# A nanobody against a NifU N-terminal domain

The target was a NifU N-terminal domain-containing protein from a Spirochaetota bacterium, of a family involved in iron-sulfur cluster assembly.

Target sequence: MKNSLLKEHFLHPQNIGVAENFTHKTLVKSDQCNDVISVTVTIANLIIHDIKIEVYGCGYAIAGASLMSEAAKGKSIEEAKAAVKEILQTVEYDVPDSNKRCIYLSHKALEKLCDQIEVAK

Starting nanobody: QVQLVESGGGLVQAGGSLRLSCAASGFTFPILAYAWYRQAPGKEREWVAAIAADDGTTKYADSVKGRFTISRDNAKNTVYLQMNSLKPEDTAVYYCYVISRGIYWGQGTQVTVSA

Folding the sequences together gives this model.
Amino acid sequence: MKNSLLKEHFLHPQNIGVAENFTHKTLVKSDQCNDVISVTVTIANLIIHDIKIEVYGCGYAIAGASLMSEAAKGKSIEEAKAAVKEILQTVEYDVPDSNKRCIYLSHKALEKLCDQIEVAK
Amino acid sequence: QVQLVESGGGLVQAGGSLRLSCAASGFTFPILAYAWYRQAPGKEREWVAAIAADDGTTKYADSVKGRFTISRDNAKNTVYLQMNSLKPEDTAVYYCYVISRGIYWGQGTQVTVSA
């Protein structure tokens, strides 16, 4: 792992755990490599006030989830989706082709979570 | 069964040194990284240092840079934290933590630094 932002988030993962009194939870499994991510959030008025992650996977999955959680925290769900996609695209070209799916597992989890919120309106 | 066993904690006077160890066992996947966290009474758990298992790259919290050294022995699946020039502010429970297809925590070891 040569990208310095990914390495920082791998060695110092942010927002690990379960959000206290979370309002929403999602779990996503990769169909390719058995990686799993669980995301819990506290959302009010469509703003993500807290977000926590638990990851079972490779170093890229962990780093990607950490990046997602930091990019999403404090944003509306619409802003978070855009910000997360942008930051992952910024680091993607330094990721081996076999691992590119790993960094996007967290983005899939965020999209699934956002769909739950929009449907429940 | 995954086990993380910390040792080396204790009571020491300010300016003294301690060396923490954490032996990891029961992992079926390669260990990717080791870290140390600490939690002082009434405070949130704080990241202290980490080391990548493959290339030995280290990262430190600003509060411990120059005083603490993280190292690992891949043959023994063991991480160490050499703590020098200890301050009362370093008093905490120190947790080792391992990245290996997941994140695993030790039970913690108490470090107490008296004035």

The site combined a helix bearing K7, E8, F10 and L11, the following loop with H12, P13 and I16, a loop containing N34 and D35, and a stretch from V55 to I62. Numbering is sequential along each chain, with no antibody scheme. All structures and binding effects were computed rather than measured, and may be mistaken.

## The CDR2 and CDR3 faces

The mutant A50->G/G102->E was predicted to bind far more weakly than the starting design. Binder A50 had rested against target L11, and G102 had grazed target V55 and Y56. The mutant could not be placed reliably, so its contacts offered no explanation.

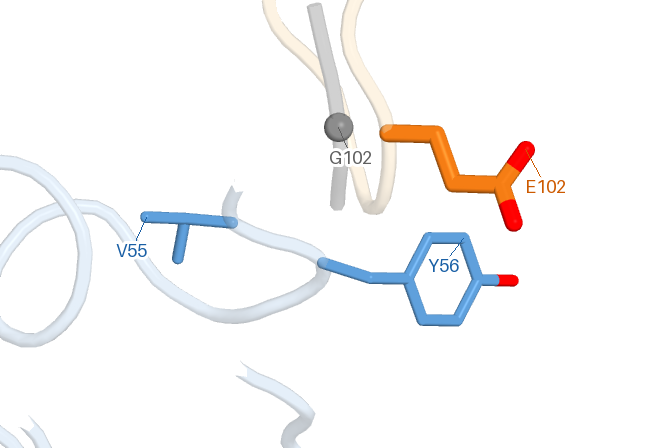
G102->E laid onto the earlier design's pose near target V55 and Y56, with the old side chain gray, the new one orange and target residues blue. Each close-up shows one of several predicted models, with close polar atoms joined by dashes; the text goes by what most predictions agree on, which may be fewer bonds.

R101->T/Y104->R, in CDR3, ranked worse. Binder R101 had formed a salt bridge with target D35, hydrogen-bonded to the N34 backbone and leaned on Y56. Threonine, probably too short for this, kept only the main-chain hydrogen bond to target G57. The binder's slight touch on Y56 from position 104 also went.

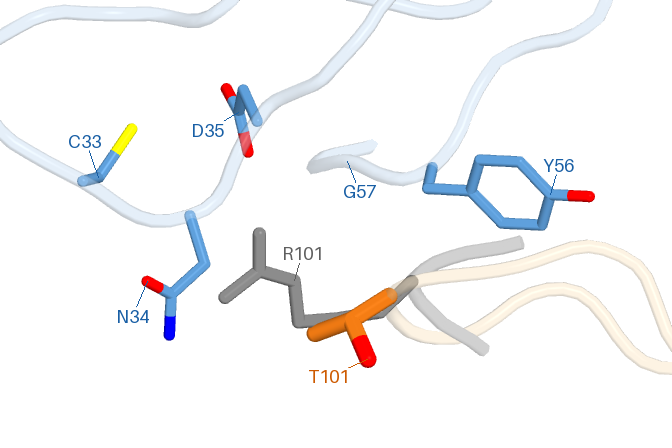
R101->T with target N34, D35, Y56 and G57.

## Around target F10

L32->F, in CDR1, was predicted to weaken binding. The phenylalanine kept leucine's contact with target F10 and also reached C58. The added contact did not explain the result, though a rigid ring may have fitted the space poorly.

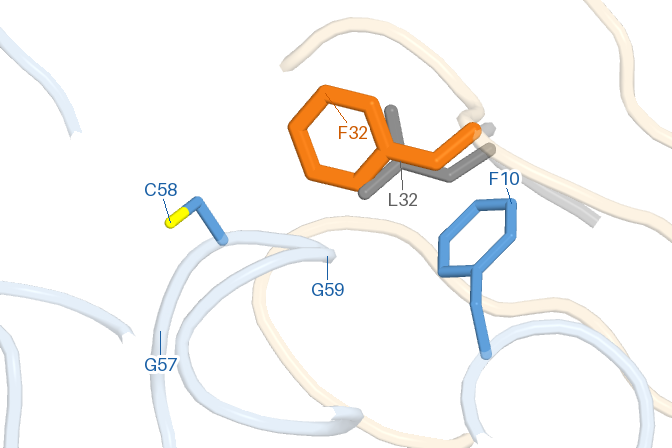
L32->F with target F10, G57, C58 and G59.

F29->M/I99->N ranked better and became the running best. Binder position 29 lost its light contact with target Y56, and position 99 left target F10 and only brushed I62. Meanwhile, binder L32 gained contact with target C58 and R101 settled against target G57. The neighboring loops may have seated better, but neither mutation could be credited alone.

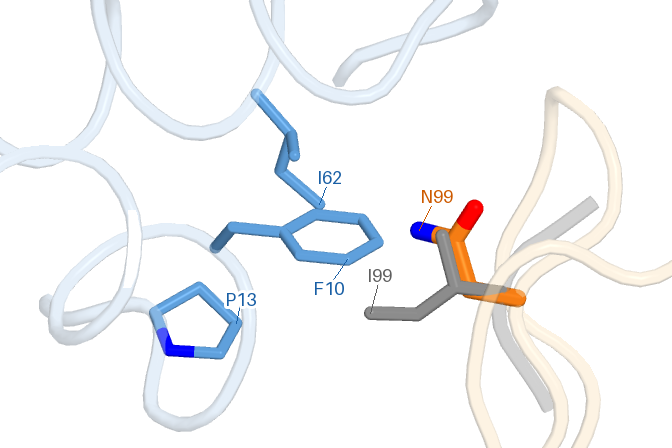
I99->N with target F10, P13 and I62.

Y34->M/N99->I was predicted to bind more weakly than this running best. Neither residue at binder position 34 held a lasting target contact, while I99 returned to target F10. In CDR2, D54 gained a salt bridge to target K7 and K59 lost one to target E8. These trades did not reveal which mutation was costly.

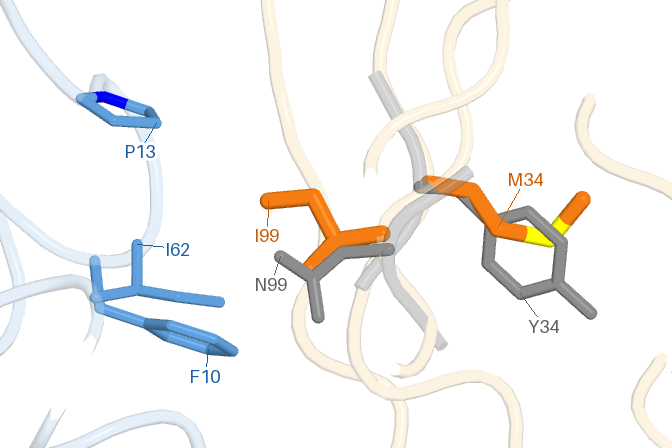
N99->I and Y34->M with target F10, P13 and I62.

M29->E left predicted binding about the same and was not kept. Neither side chain engaged the target consistently, which probably explains why a new charge was tolerated in this part of CDR1.

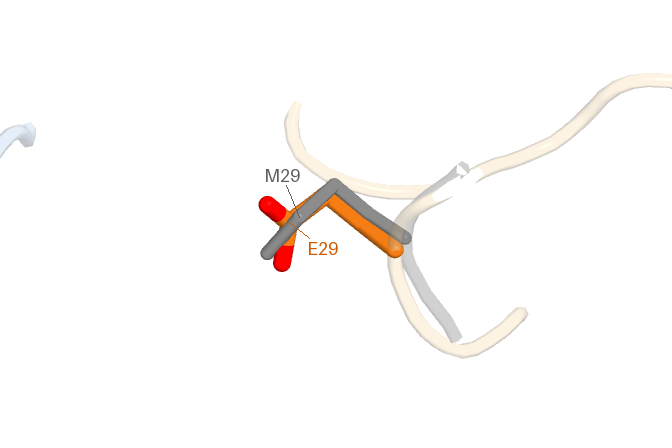
M29->E, with no target residue close enough to be drawn.

## The charged contacts

D55->E, in CDR2, ranked worse. Both acids formed a salt bridge with target K7, but binder R101 lost its packing against target G57. Glutamate's extra methylene may have shifted the fit even though the charge was conserved.

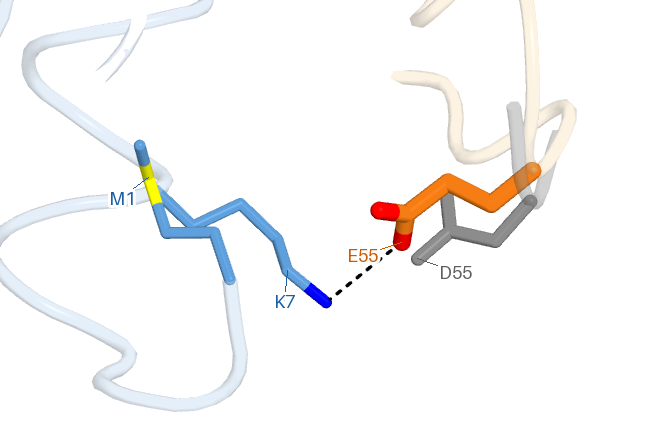
D55->E with target M1 and K7.

K59->Q/R101->G was predicted to weaken binding greatly. Binder Q59 still lay against target L11 but lacked lysine's salt bridge to E8. G101 gave up arginine's contacts with target N34, D35 and Y56 and merely grazed G57. Stripping interactions from both CDR2 and CDR3 probably accounted for the large drop.

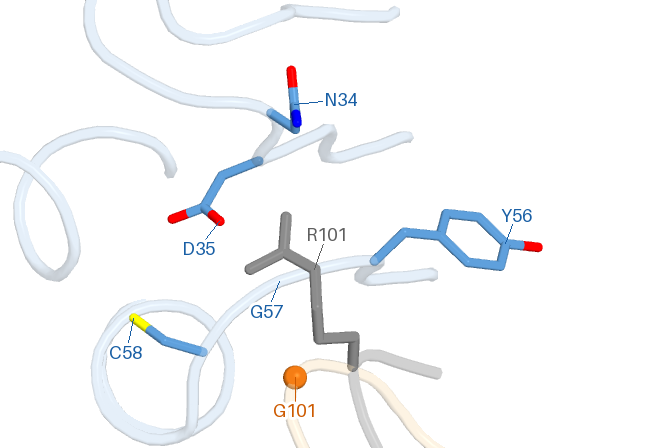
R101->G with target N34, D35, Y56, G57 and C58.

## Beside target L11 and P13

Y97->W, at the base of CDR3, was predicted to strengthen binding and joined M29 and N99 in the running best. Tyrosine had only skimmed target P13, I16 and I62, whereas tryptophan lay firmly against P13. Aromatic faces pair well with proline rings, and the broader indole probably closed a gap. The gain came despite binder R101 losing its packing against target G57.

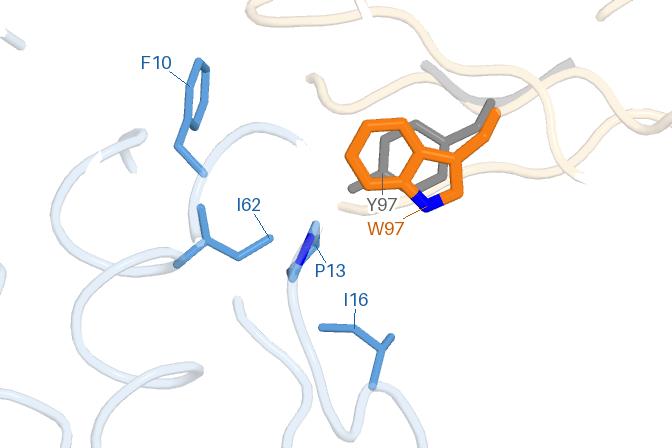
Y97->W with target F10, P13, I16 and I62.

A50->V/I51->F ranked far worse. Binder A50 had sat against target L11, with I51 at the edge of the same residue. No dependable pose emerged for the mutant, so crowding by the larger side chains remained a conjecture.

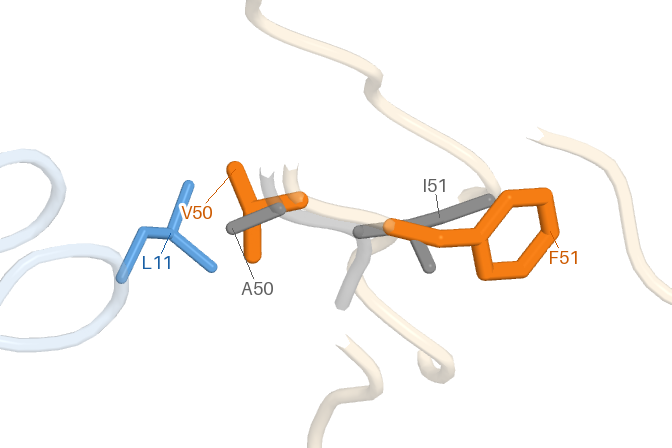
A50->V and I51->F with target L11.

## The CDR3 tip and its neighbors

T57->S/R101->Y ranked about level with the running best and was not adopted. Binder S57 hydrogen-bonded to target K7 in place of threonine's packing. R101 had by then been contacting target N34, Y56 and G57, without the D35 salt bridge; tyrosine instead lay against G57 and C58. Binder I103 lost target I16. A large ring may have substituted for arginine, unless serine offset a loss.

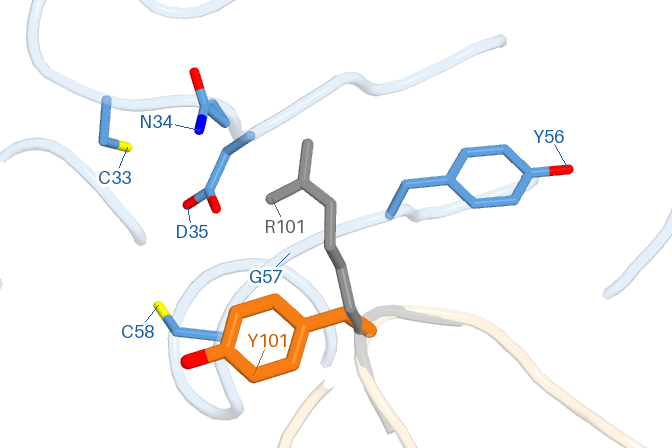
R101->Y with target N34, D35, Y56, G57 and C58.

A33->G/R101->Q was predicted to bind much more weakly. Without its methyl group, binder position 33 hardly reached target F10. Q101 hydrogen-bonded to target D35 but lost arginine's hold on N34, Y56 and G57, and binder I103 again left target I16. The new polar contact apparently could not repay these losses.

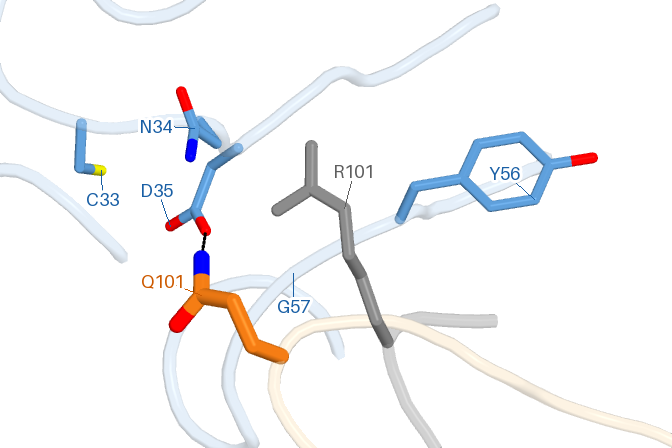
R101->Q with target N34, D35, Y56 and G57.

L32->I/I103->Q made little difference to predicted binding and was set aside. Binder I32 retained target F10 but lost C58. Q103 exchanged target I16 for contact with I62 and a hydrogen bond to the V55 backbone, so gains and losses may have balanced.

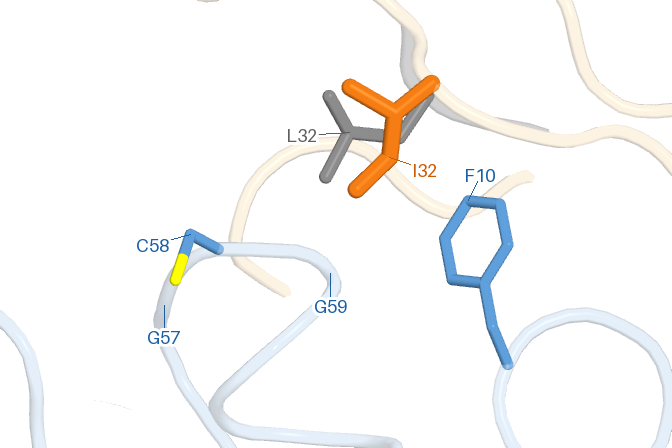
L32->I with target F10, G57, C58 and G59.

## The base of CDR3

W97->Y/N99->I, a double reversion, ranked worse. Binder I99 regained firm contact with target F10, but Y97 only grazed P13. The result was consistent with the benefit seen for tryptophan alone.

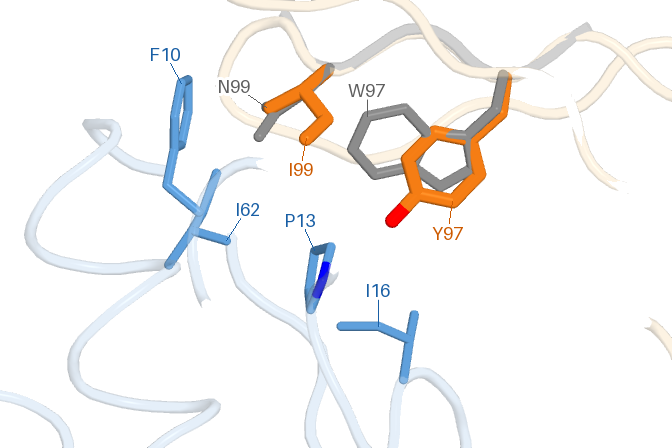
N99->I and W97->Y with target F10, P13, I16 and I62.

M29->F/N99->I ranked about the same as the running best, which stayed unchanged. Binder F29 brushed target Y56, and I99 pressed against target F10 and I62, which asparagine had only skimmed. With W97 present, the earlier advantage of the M29 and N99 pair was no longer evident.

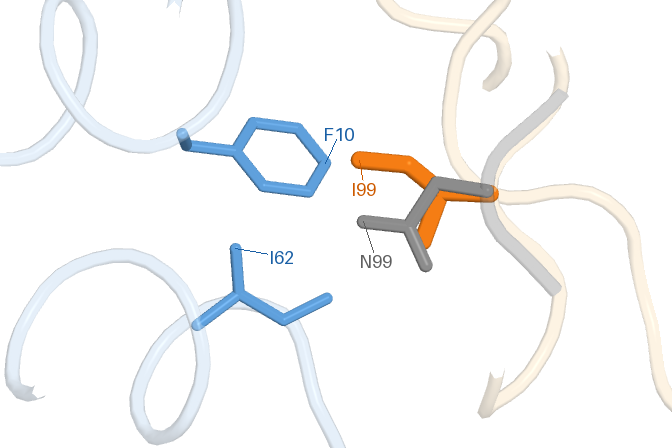
N99->I with target F10 and I62.

## The target's N-terminal helix and the strand beside CDR3

D55->E, now in the W97 background, was predicted to weaken binding. This time the binder's glutamate left target K7 for a hydrogen bond to the M1 backbone, while R101 regained packing against target G57. Both tests suggested that the shorter aspartate suited this position better.

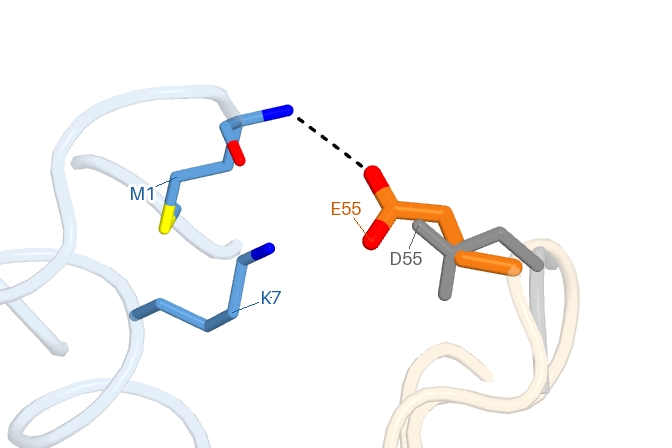
D55->E with target M1 and K7.

A52->M, in CDR2, ranked far worse. Alanine had lightly touched target K7, F10 and L11, and methionine pressed against them all. However, binder L32 lost target C58 and R101 lost Y56. The long side chain probably acted as a wedge, disturbing contacts elsewhere.

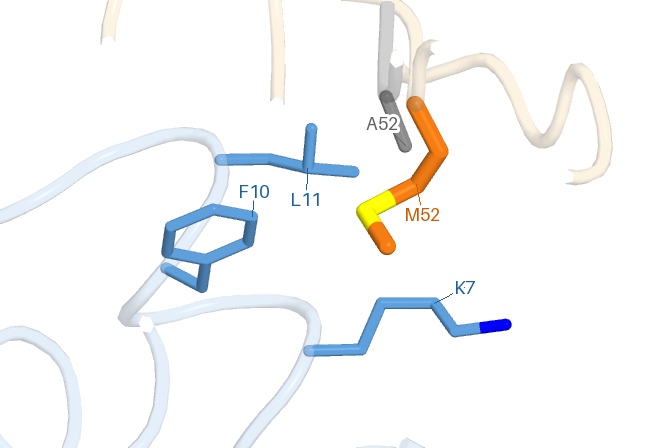
A52->M with target K7, F10 and L11.

G102->A/I103->V was predicted to bind more weakly. Binder A102 skimmed target V55 and Y56 as glycine had, but the shorter V103 lost I16 and only brushed I62. Binder R101 also lost its packing against target N34. Reduced reach or a stiffer loop could have been responsible.

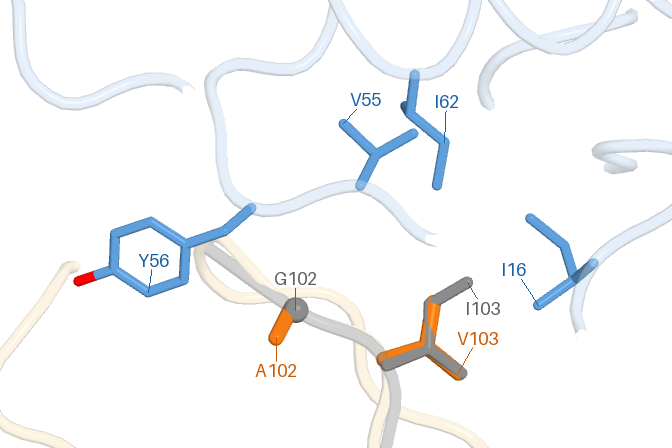
G102->A and I103->V with target I16, V55, Y56 and I62.

## The interface as a whole

The overall best design carried F29->M/Y97->W/I99->N. It ranked better than the start, and its interface was predicted with confidence.

Final nanobody: QVQLVESGGGLVQAGGSLRLSCAASGFTMPILAYAWYRQAPGKEREWVAAIAADDGTTKYADSVKGRFTISRDNAKNTVYLQMNSLKPEDTAVYYCWVNSRGIYWGQGTQVTVSA

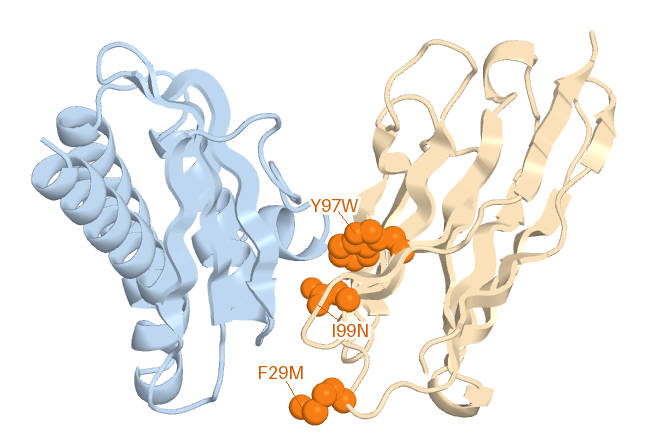
The final complex, with the target pale blue, the binder pale orange and side chains that differ from the start as orange spheres.

The predictions favored a close nonpolar fit around target F10 and L11, supplied by binder L32, A33 and A50, with a small residue at 52. Tryptophan at binder 97, against target P13, was the only improvement traced to a single mutation. Framework W47 contacted target H12 and hydrogen-bonded to the L11 backbone, but was never varied.

Among the polar positions, the models favored aspartate at binder 55 for target K7 and retained lysine at 59 opposite E8. Binder 101 appeared to need a large side chain along the target's Y56 to C58 stretch: arginine served, and tyrosine was tolerated alongside S57. Binder 103 carried isoleucine against target I16, though glutamine was tolerated alongside I32. Position 29 was permissive, and the preference at 99 remained unsettled.

The predictions argued against extra bulk at binder 32 and 52 and against lengthening D55. Mutants that altered A50 or G102, or shortened R101, also ranked worse, although each carried a second mutation that may have shared the blame.